# Substitutions in a nanobody modelled against a bacterial hydrolase-family protein

The site on this bacterial phospholipase/carboxylesterase/thioesterase domain-containing protein posed a problem of mixed chemistry. Aromatic and aliphatic side chains lay among lysines and polar groups on helices and neighbouring loops, so a binder had to cover nonpolar surface without stranding hydrogen-bonding groups or charges. All structures and binding effects described here were computed, and none was measured.

Target sequence: MNKDIITIGDKQSADINLIWFHGYGANNWSFEPFIKLLNLNLDGRLHVIMPNATMDAGKRSWYPLPKYIDGKVEENNQGLLHSKKLISQLLDEHIDENKRIYLGGFSQGAALSLSMGLANDIKCEGIIAISGYVPSAQELSITNKDVEIYIAHGNKDMTITIDAYNKSIEFLKENGYEPIQFVDDCGHTISKRMIESLTSWLHEKL

Starting nanobody: QVQLQESGGGLVQAGGSLRLSCAASGSSEPIKDMGWYRQAPGKQREFVAISIFGKTIYAGSVKGRFTISRDNAKNTVYLQMNSLEPEDTAVYYCNVVYQMLPYWGQGTQVTVSA

A model of the two together, with the target as the first chain:
């Protein structure tokens, strides 16, 4: 019984299989309404798998958070790599390599999706990152050169600032990617306009 | 901290109707989505209906029989349940997602007798 995983849509009839990662301190229930709305907009053509991160100090977390020391960001790349290996192993039974696979998430989950998708920790053809960043960018071993990337962000986001978003975009462009970008007038959230923008992008991929 | 209070559950004969209410308090910003889930004994909690960004979404087993509605001024969501069947017997939970975190009510029992 998969009590820690929510699935939405029909695996056999769906065109795209999406793995959706929640944000830090949240859980998969936080995103079930958003995913159901997205799938309604796409006429039920997604099959979505929504795992839960393990608990760390009372909060669900995919990987160790960056620390801020003397005004600088210190990332734990070894902790990130370890977490990515465990997550890939956990999800192995839910992945059919003969199907179209997208990785996506919000906040920490968006960052995880970029990290795993760019490095082929899970082979995927698309990445959806809402309000995220590229974690440990300078140490990331990019091997998925053909992946398509959708990125959305709030210009008033005080958790992951628009400046941090811009640095992640610069990194992706320097590495040969042309992400589809959508910036809305909102904070750290998924806005209605982000859902509409993402719907349009996914329609083009179906 | 969002708090949710359900009401309107009870015992009803098959074919009957009930109206559930759920009032949300403790939010300083508008609540974008509100909805209903249910859990029968020995089963997993399952989706019933959601109201999100002006759209409504229903589980297939209740579509056409249940109607979700909202009063945004009162931060209250309703579930009108018509043509009730014994299989609708469950604890019904109100759910909101606020600031990207889920909140749940304590649940209200609905029992549909044959």
């Amino acid at each position: 019984m998969n009590k820690d995983i929510i699935t939405i849509g029909d695996k056999q009839s769906a065109d795209i299989n999406l793995i959706w990662f929640h944000g830090y301190g949240a859980n998969n229930w936080s995103f079930e309404p958003f995913i159901k709305l997205l799938n309604l907009n796409l006429d039920g053509r997604l099959h979505v798998i929504m795992p839960n991160a393990t608990m760390d100090a009372g909060k669900r977390s995919w990987y160790p958070l960056p620390k801020y020391i003397d005004g600088k960001v210190e990332e734990n790349n070894q902790g990130l790599l370890h977490s990515k290996k465990l997550i890939s192993q956990l999800l192995d039974e839910h992945i059919d390599e003969n199907k179209r696979i997208y990785l996506g998430g919000f906040s920490q989950g968006a960052a995880l999706s970029l990290s795993m998708g760019l490095a082929n920790d899970i082979k995927c053809e698309g990445i959806i990152a809402i309000s995220g960043y590229v974690p440990s960018a300078q140490e990331l071993s990019i091997t998925n050169k053909d992946v398509e990337i959708y990125i959305a962000h709030g210009n008033k986001d005080m958790t992951i600032t628009i400046d941090a978003y811009n640095k992640s975009i610069e990194f992706l462009k320097e590495n040969g990617y042309e992400p589809i970008q959508f910036v809305d007038d909102c904070g750290h959230t998924i806005s209605k306009r982000m859902i509409e923008s993402l719907t349009s992008w996914l329609h083009e991929k179906l | 901290q969002v708090q949710l209070q359900e009401s309107g559950g009870g015992l009803v004969q098959a074919g009957g109707s009930l109206r559930l209410s759920c009032a949300a308090s403790g939010s300083s910003e508008p609540i974008k989505d509100m909805g209903w889930y249910r859990q029968a004994p020995g089963k997993q909690r399952e989706f019933v209906a959601i109201s999100i960004f002006g759209k409504t979404i229903y589980a297939g087993s209740v579509k056409g029989r249940f109607t979700i509605s909202r009063d945004n001024a009162k931060n209250t969501v309703y579930l009108q349940m018509n043509s009730l069947e014994p299989e609708d017997t469950a604890v019904y939970y109100c759910n909101v997602v606020y600031q990207m975190l889920p909140y749940w009510g304590q649940g209200t029992q609905v029992t549909v007798s044959a």

Numbering runs sequentially along each chain rather than following an antibody scheme, and substitutions always refer to the binder. Each candidate was compared with the parent sequence, the best design up to that point.

## 1. F53Y

F53Y added a hydroxyl to a CDR2 ring that rested against target Lys192 and Ile195. The predicted hold on the target was neither tighter nor looser, and the parent sequence was kept. Tyr53 retained those contacts, reached target Ser191 and hydrogen-bonded to the Ile190 backbone. The new bond may only have repaid the cost of removing water from the hydroxyl.

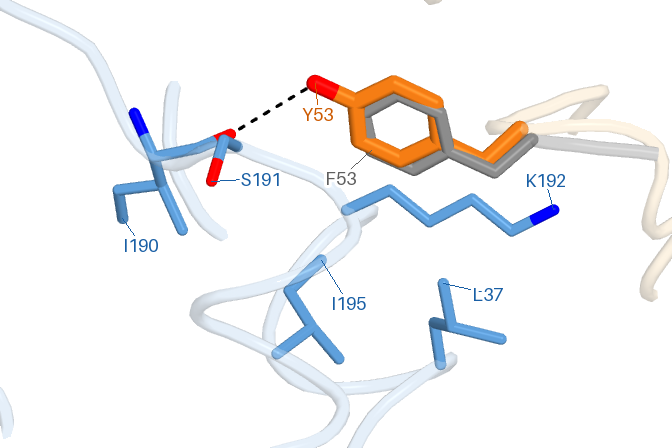
F53Y beside target Ile190, Ser191, Lys192 and Ile195, with the old side chain gray, the new one orange and target residues blue. Each close-up shows one of several predicted models, with close polar atoms joined by dashes; only those that persist from model to model count as bonds in the text.

## 2. I52L

I52L moved the branch point of a CDR2 side chain lying on target Pro33 and Leu37. The computed outcome was a loss of engagement, so Ile52 stayed. Leucine kept both partners and added target Phe34, but binder Lys32 lost its hydrogen bond to target Thr189. The altered shape may have disturbed the adjoining loop.

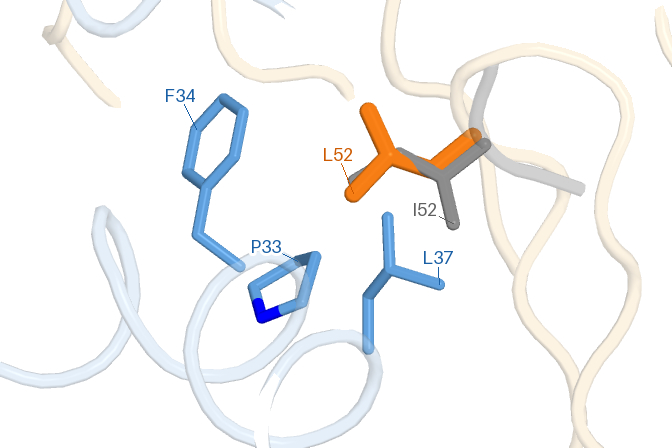
I52L with target Pro33, Phe34 and Leu37.

## 3. F53R+T56A

F53R+T56A replaced the ring on target Lys192 and Ile195, along with a CDR2 threonine that grazed target Leu40. The binder was predicted to bind far worse, and the pair was rejected. No reliable bound arrangement emerged. A positive charge near target Lys192 was a plausible cause, although neither substitution was tested alone.

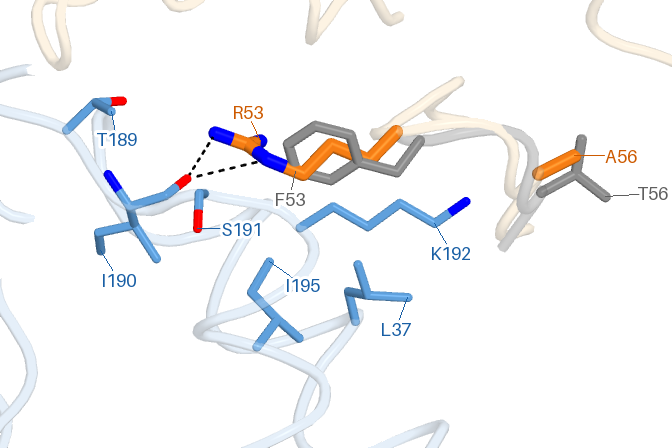
F53R+T56A with target Leu37, Thr189, Ile190, Lys192 and Ile195.

## 4. K32E+K55R

In CDR1, Lys32 hydrogen-bonded to target Thr189 and the Ile190 backbone, while Lys55 in CDR2 lay against target Leu37. With K32E+K55R, predicted affinity rose, and this candidate became the parent sequence. Arg55 kept Leu37 and added a hydrogen bond to target Asn41, whereas Glu32 had no stable partner in this model. Arginine's reach may have helped, as may the charge reversal near target Lys192, but their contributions were not separated.

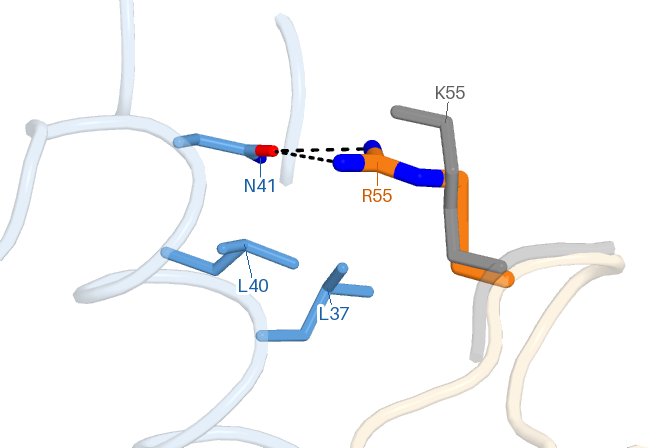
K55R with target Leu37, Leu40 and Asn41.

## 5. R55A

R55A shortened the side chain that touched target Leu37 and bonded to Asn41. In the models, it appeared to compromise binding and was discarded. Ala55 barely reached Leu37 and offered Asn41 no partner, suggesting that arginine's packing or polar tip was useful in this parent sequence.

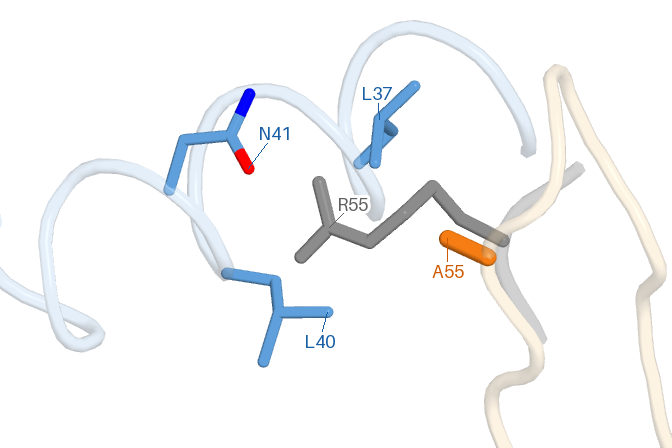
R55A with target Leu37, Leu40 and Asn41.

## 6. I50D+V97L+L101Q

I50D+V97L+L101Q altered CDR2 Ile50, on target Pro33 and Lys36, and CDR3 Val97 and Leu101, on target Ser30 and Ala26 respectively. The predicted hold was looser, and none was retained. Asp50 kept only Pro33, Leu97 stayed on Ser30, and Gln101 merely brushed target Tyr24 and Gly25. Binder Asp33 and Ile57 also lost contacts. Polar groups in place of nonpolar packing may have been costly, though the responsible substitution remained unidentified.

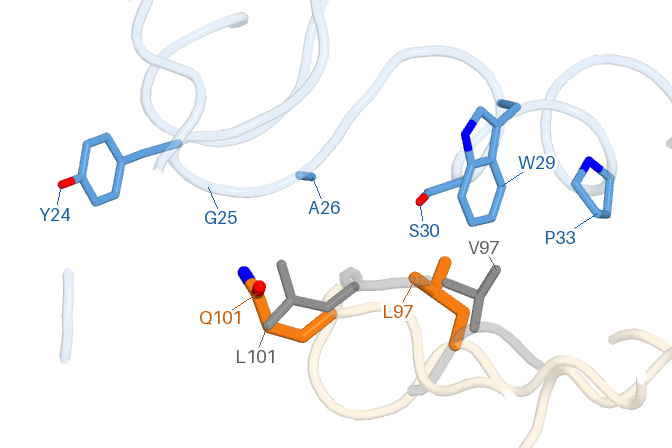
L101Q+V97L with target Tyr24, Gly25, Ala26 and Ser30.

## 7. I57L+V97A+P102L

I57L+V97A+P102L changed CDR2 Ile57, which spanned target Lys36, Leu37 and Leu40, and two CDR3 residues on target Ser30. The computed outcome was a large loss, leaving the parent sequence in place. Leu57 kept only Leu37 and Ala97 lost steady contact, although Leu102 touched target Trp29 and Ser30. Thinner coverage of the target helix probably contributed.

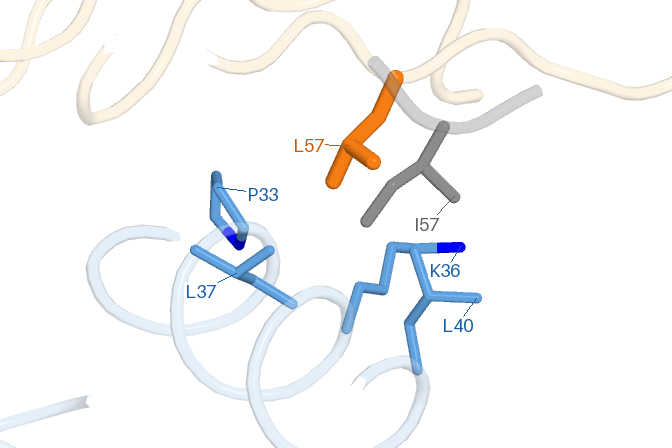
I57L with target Pro33, Lys36, Leu37 and Leu40.

## 8. P102S

P102S exchanged the CDR3 proline resting on target Ser30 for a small polar residue. The binder was predicted to bind better, and Ser102 was carried forward. It preserved the packing and added a backbone hydrogen bond to Ser30. Freeing the backbone amide, which in proline cannot donate a hydrogen bond, was a likely reason. Leucine had formed no such bond in candidate 7, so small size or the surrounding residues may also have mattered.

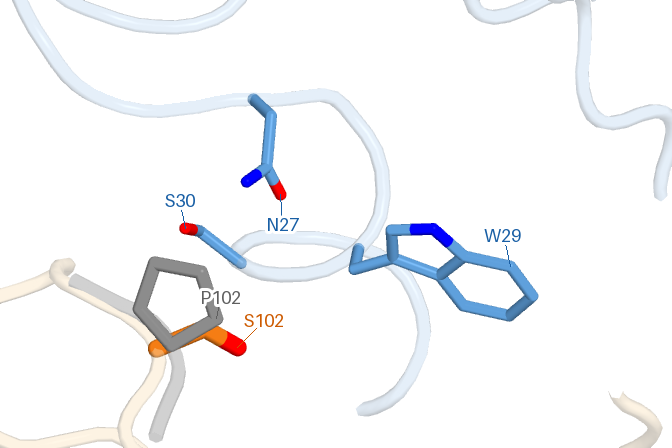
P102S with target Asn27, Trp29 and Ser30.

## 9. D33E+I52Y

CDR1 Asp33 touched target Pro33, and Ile52 touched both Pro33 and Leu37. With D33E+I52Y, predicted affinity fell sharply, and the pair was dropped. The binder shifted: Glu33 hydrogen-bonded to target Tyr24 and formed a salt bridge with target Lys59, which Tyr52 also contacted. Framework contacts with target Trp29, Glu32 and Lys36 were lost. The larger side chains may not have fitted over Pro33, and the new polar bonds evidently did not compensate.

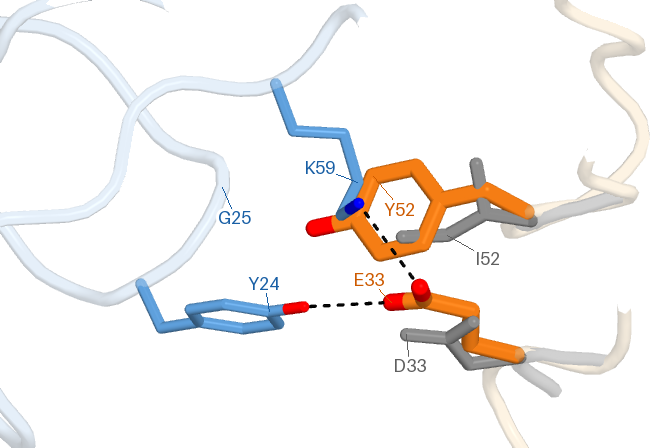
D33E+I52Y with target Tyr24, Gly25 and Lys59, the old binder laid onto the new pose.

## 10. R55S

R55S put a short hydroxyl-bearing side chain where arginine met target Leu37 and Asn41. It appeared neutral in the models, and Arg55 was kept. Like alanine, serine only skimmed Leu37, so the contacts did not explain their different outcomes. Serine's polarity or the parent's new Ser102 may have mattered, but the Asn41 bond was apparently dispensable here.

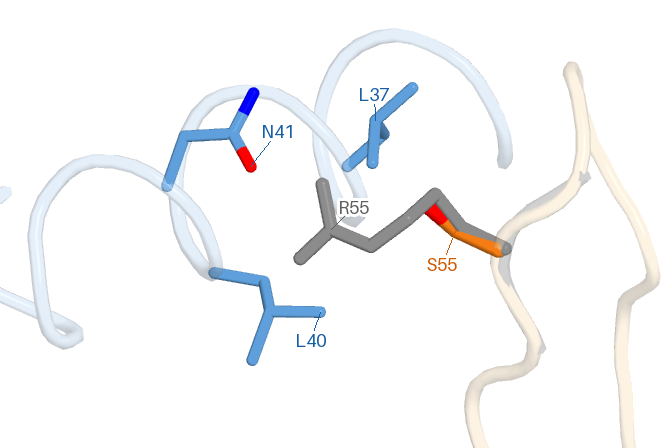
R55S with target Leu37, Leu40 and Asn41.

## 11. S28N+D33S+Q99K

S28N+D33S+Q99K replaced CDR1 Ser28, which had no stable partner, Asp33, on target Pro33, and CDR3 Gln99, which grazed target Thr189. The predicted hold was tighter, and all three entered the parent sequence. Ser33 stayed on Pro33, while Asn28 and Lys99 made no lasting contact. Binder Glu32, Ile52 and Phe53 gained target Phe34, and Phe53 left target Ile195. A smaller, uncharged residue at 33 may have let the loops settle closer, though its effect was not isolated.

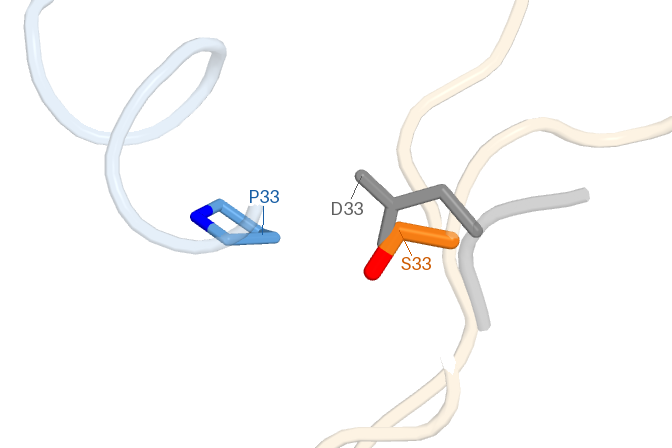
D33S with target Pro33.

## 12. M100R

M100R replaced a CDR3 methionine nestled among target Phe31, Phe34, Phe106, Thr189 and Ile190, with a backbone hydrogen bond to Ser30. The computed outcome was a loss, and Met100 stayed. Arginine preserved the backbone bond but lost Phe34 and Thr189, and binder residues 32, 52 and 53 also left Phe34. This largely nonpolar pocket probably accommodated a charge poorly.

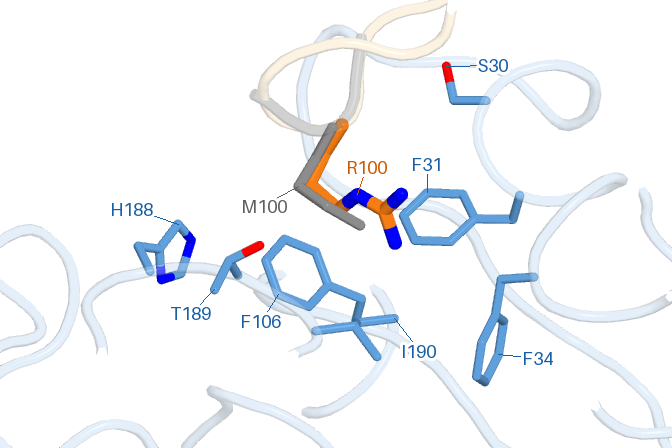
M100R with target Ser30, Phe31, Phe34, Phe106, Thr189 and Ile190.

## 13. E32I+S33G+R55G

E32I+S33G+R55G altered Glu32, by now touching target Phe34 and bonded to Thr189, Ser33, on target Pro33, and Arg55, on target Leu37 and Asn41. The binder was predicted to bind worse, and the candidate was set aside. Ile32 kept only Phe34, neither glycine held a contact, and binder Met100 lost its backbone bond to target Ser30. Lost hydrogen bonds and more flexible loops could both have contributed.

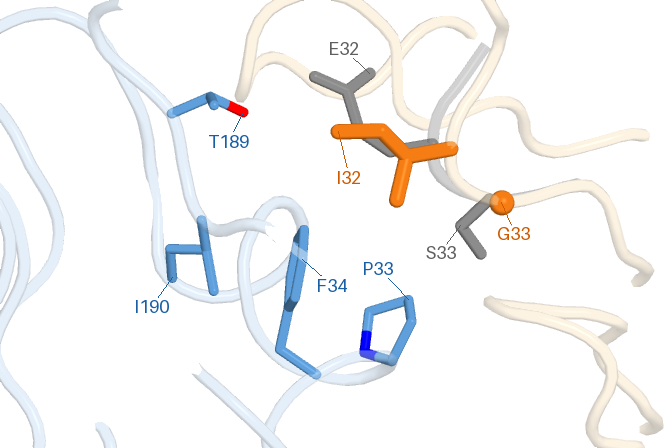
E32I+S33G with target Pro33, Phe34, Thr189 and Ile190.

## 14. I52W+T56W+M100T

Ile52 covered target Pro33, Phe34 and Leu37, Thr56 brushed target Leu40, and Met100 occupied the pocket. With I52W+T56W+M100T, predicted affinity fell steeply, and the parent sequence stood. Trp52 met target Leu37 and Ile195 but left Pro33 and Phe34, and Trp56 found no stable partner. Thr100 retained target Ser30, Phe31 and Phe106 but lost the rest. Excess bulk at 52 and an underfilled pocket were plausible causes.

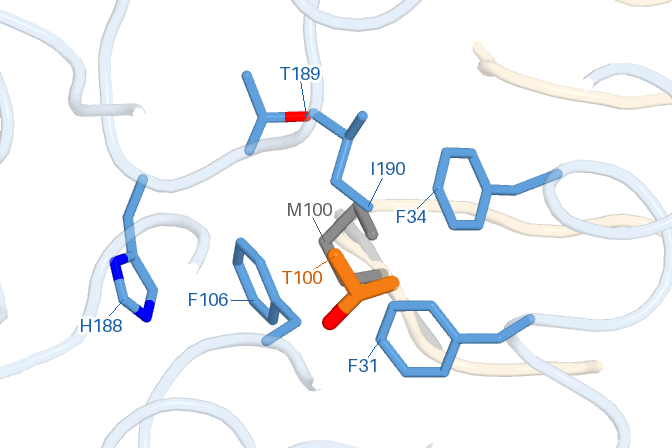
M100T with target Phe31, Phe34, Phe106, Thr189 and Ile190.

## 15. M100Y+S102A

M100Y+S102A changed the pocket methionine and the serine on target Trp29 and Ser30. The pair appeared neutral in the models and was not adopted. Both backbone bonds to Ser30 survived, suggesting that the serine hydroxyl was unnecessary. Tyr100 lost target Phe34 and Phe106 but hydrogen-bonded to the Ile190 backbone, perhaps in compensation. Binder residues 32, 52 and 53 left Phe34 just as with M100R, so that loss alone did not explain arginine's result.

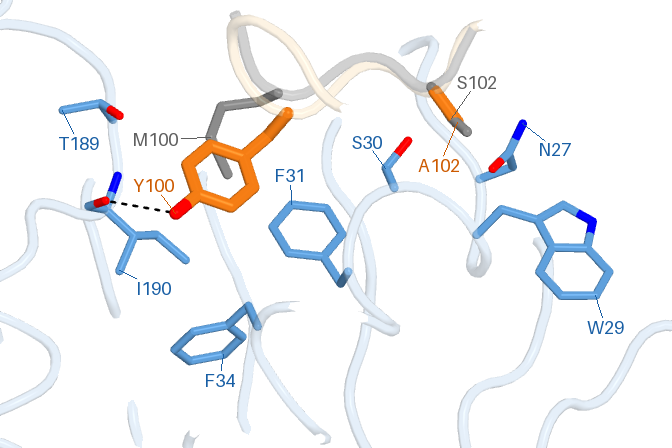
M100Y+S102A with target Trp29, Ser30, Phe31, Phe34, Thr189 and Ile190.

## 16. I57L

I57L, this time alone, replaced the side chain across target Lys36, Leu37 and Leu40. The predicted hold was essentially unchanged, and Ile57 remained. Leucine preserved all these contacts, suggesting that either isomer suited the patch. The loss in candidate 7 therefore more likely involved V97A or P102L, although the parent sequence had since changed.

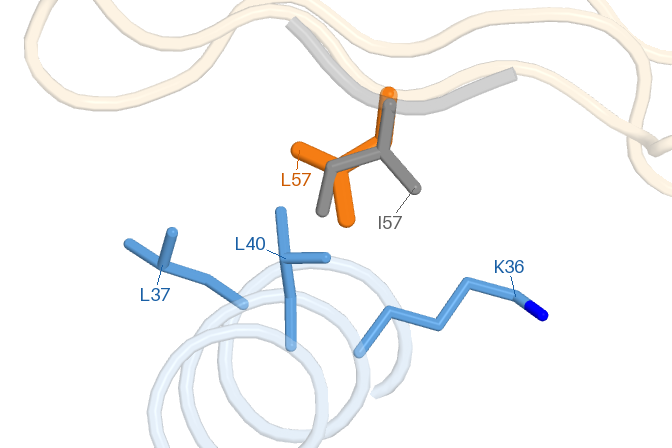
I57L with target Lys36, Leu37 and Leu40.

## 17. S33T+V97I

S33T+V97I slightly enlarged Ser33, on target Pro33, and Val97, on target Ser30 and Pro33. The computed outcome was no appreciable change, and neither was carried forward. Both kept their partners and Ile97 reached target Phe34, while binder Glu32 lost Phe34 and Phe53 lost target Leu37. The added methyl groups seemed to redistribute packing without improving it.

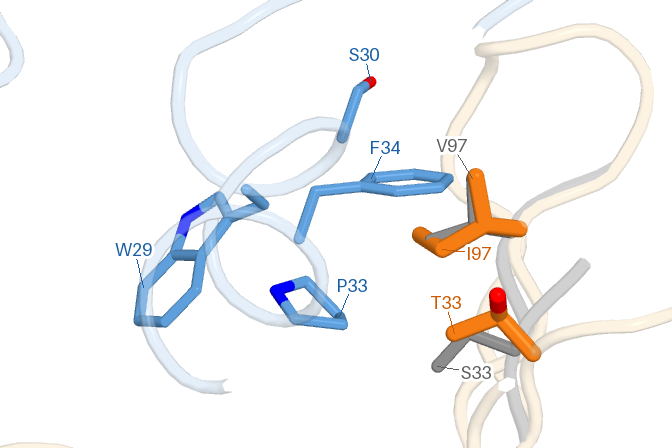
S33T+V97I with target Trp29, Ser30, Pro33 and Phe34.

## 18. F53L+I57R

F53L+I57R replaced Phe53, then against target Phe34, Leu37, Ser191 and Lys192, and Ile57, on target Lys36, Leu37 and Leu40. The binder was predicted to bind far worse, and the pair was rejected. Both positions lost Leu37, Leu53 also lost Ser191, and framework Tyr37 and Phe47 left target Glu32 and Lys36 respectively. Removing the ring and placing a positive charge beside Lys36 could each have been responsible.

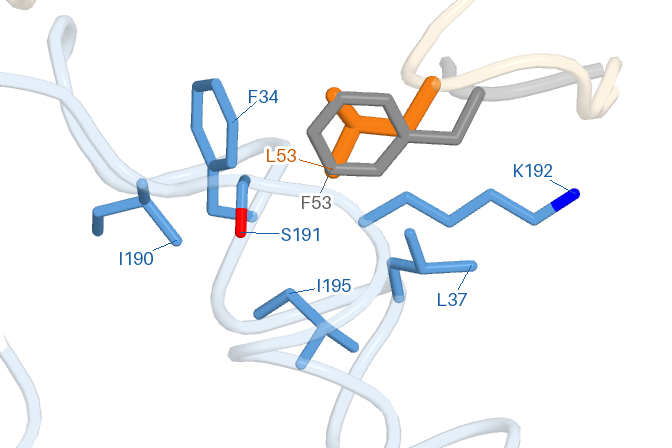
F53L with target Phe34, Leu37, Ser191, Lys192 and Ile195.

## The resulting design and the preferences of the site

Candidate 11 was the best design overall, carrying S28N+K32E+D33S+K55R+Q99K+P102S. Its interface was modelled with confidence, and it was predicted to bind far better than the starting nanobody.

Final sequence: QVQLQESGGGLVQAGGSLRLSCAASGSNEPIESMGWYRQAPGKQREFVAISIFGRTIYAGSVKGRFTISRDNAKNTVYLQMNSLEPEDTAVYYCNVVYKMLSYWGQGTQVTVSA

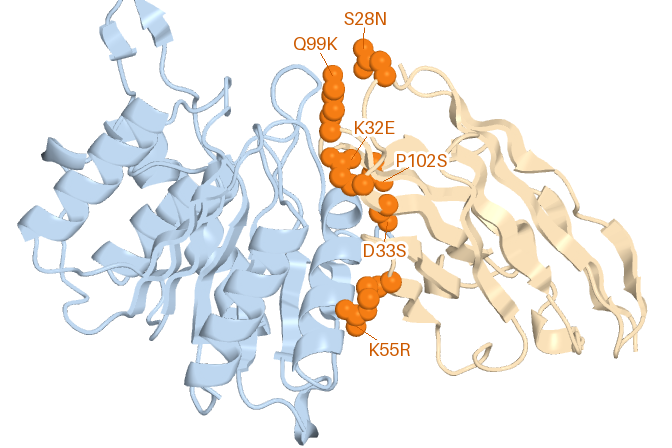
The final complex, with the target pale blue, the binder pale orange and side chains that differ from the start shown as orange spheres.

The predictions favored close nonpolar coverage of the target helix around Pro33, Phe34 and Leu37. On the binder, this meant isoleucine at 50 and 52, an aromatic ring at 53, isoleucine or leucine at 57, and valine or isoleucine at 97. Framework Tyr37, Phe47 and Trp104 flanked this patch at target Trp29, Glu32 and Lys36.

In CDR3, the models favored a large uncharged residue at 100, methionine or possibly tyrosine, in the pocket by target Phe31. They also favored a small residue at 102 with its backbone free to bond to target Ser30. Elsewhere, a small neutral residue at 33, Glu32 beside target Thr189 and Arg55 beside target Asn41 suited the site, although the first two were only introduced in combinations and serine could stand in for the last.

The predictions argued against arginine at 100, leucine at 52 and alanine at 55. On the weaker evidence of combined substitutions, they also disfavored large rings at 52, charges at 50, 53 or 57, and stripping side chains from positions that covered the helix.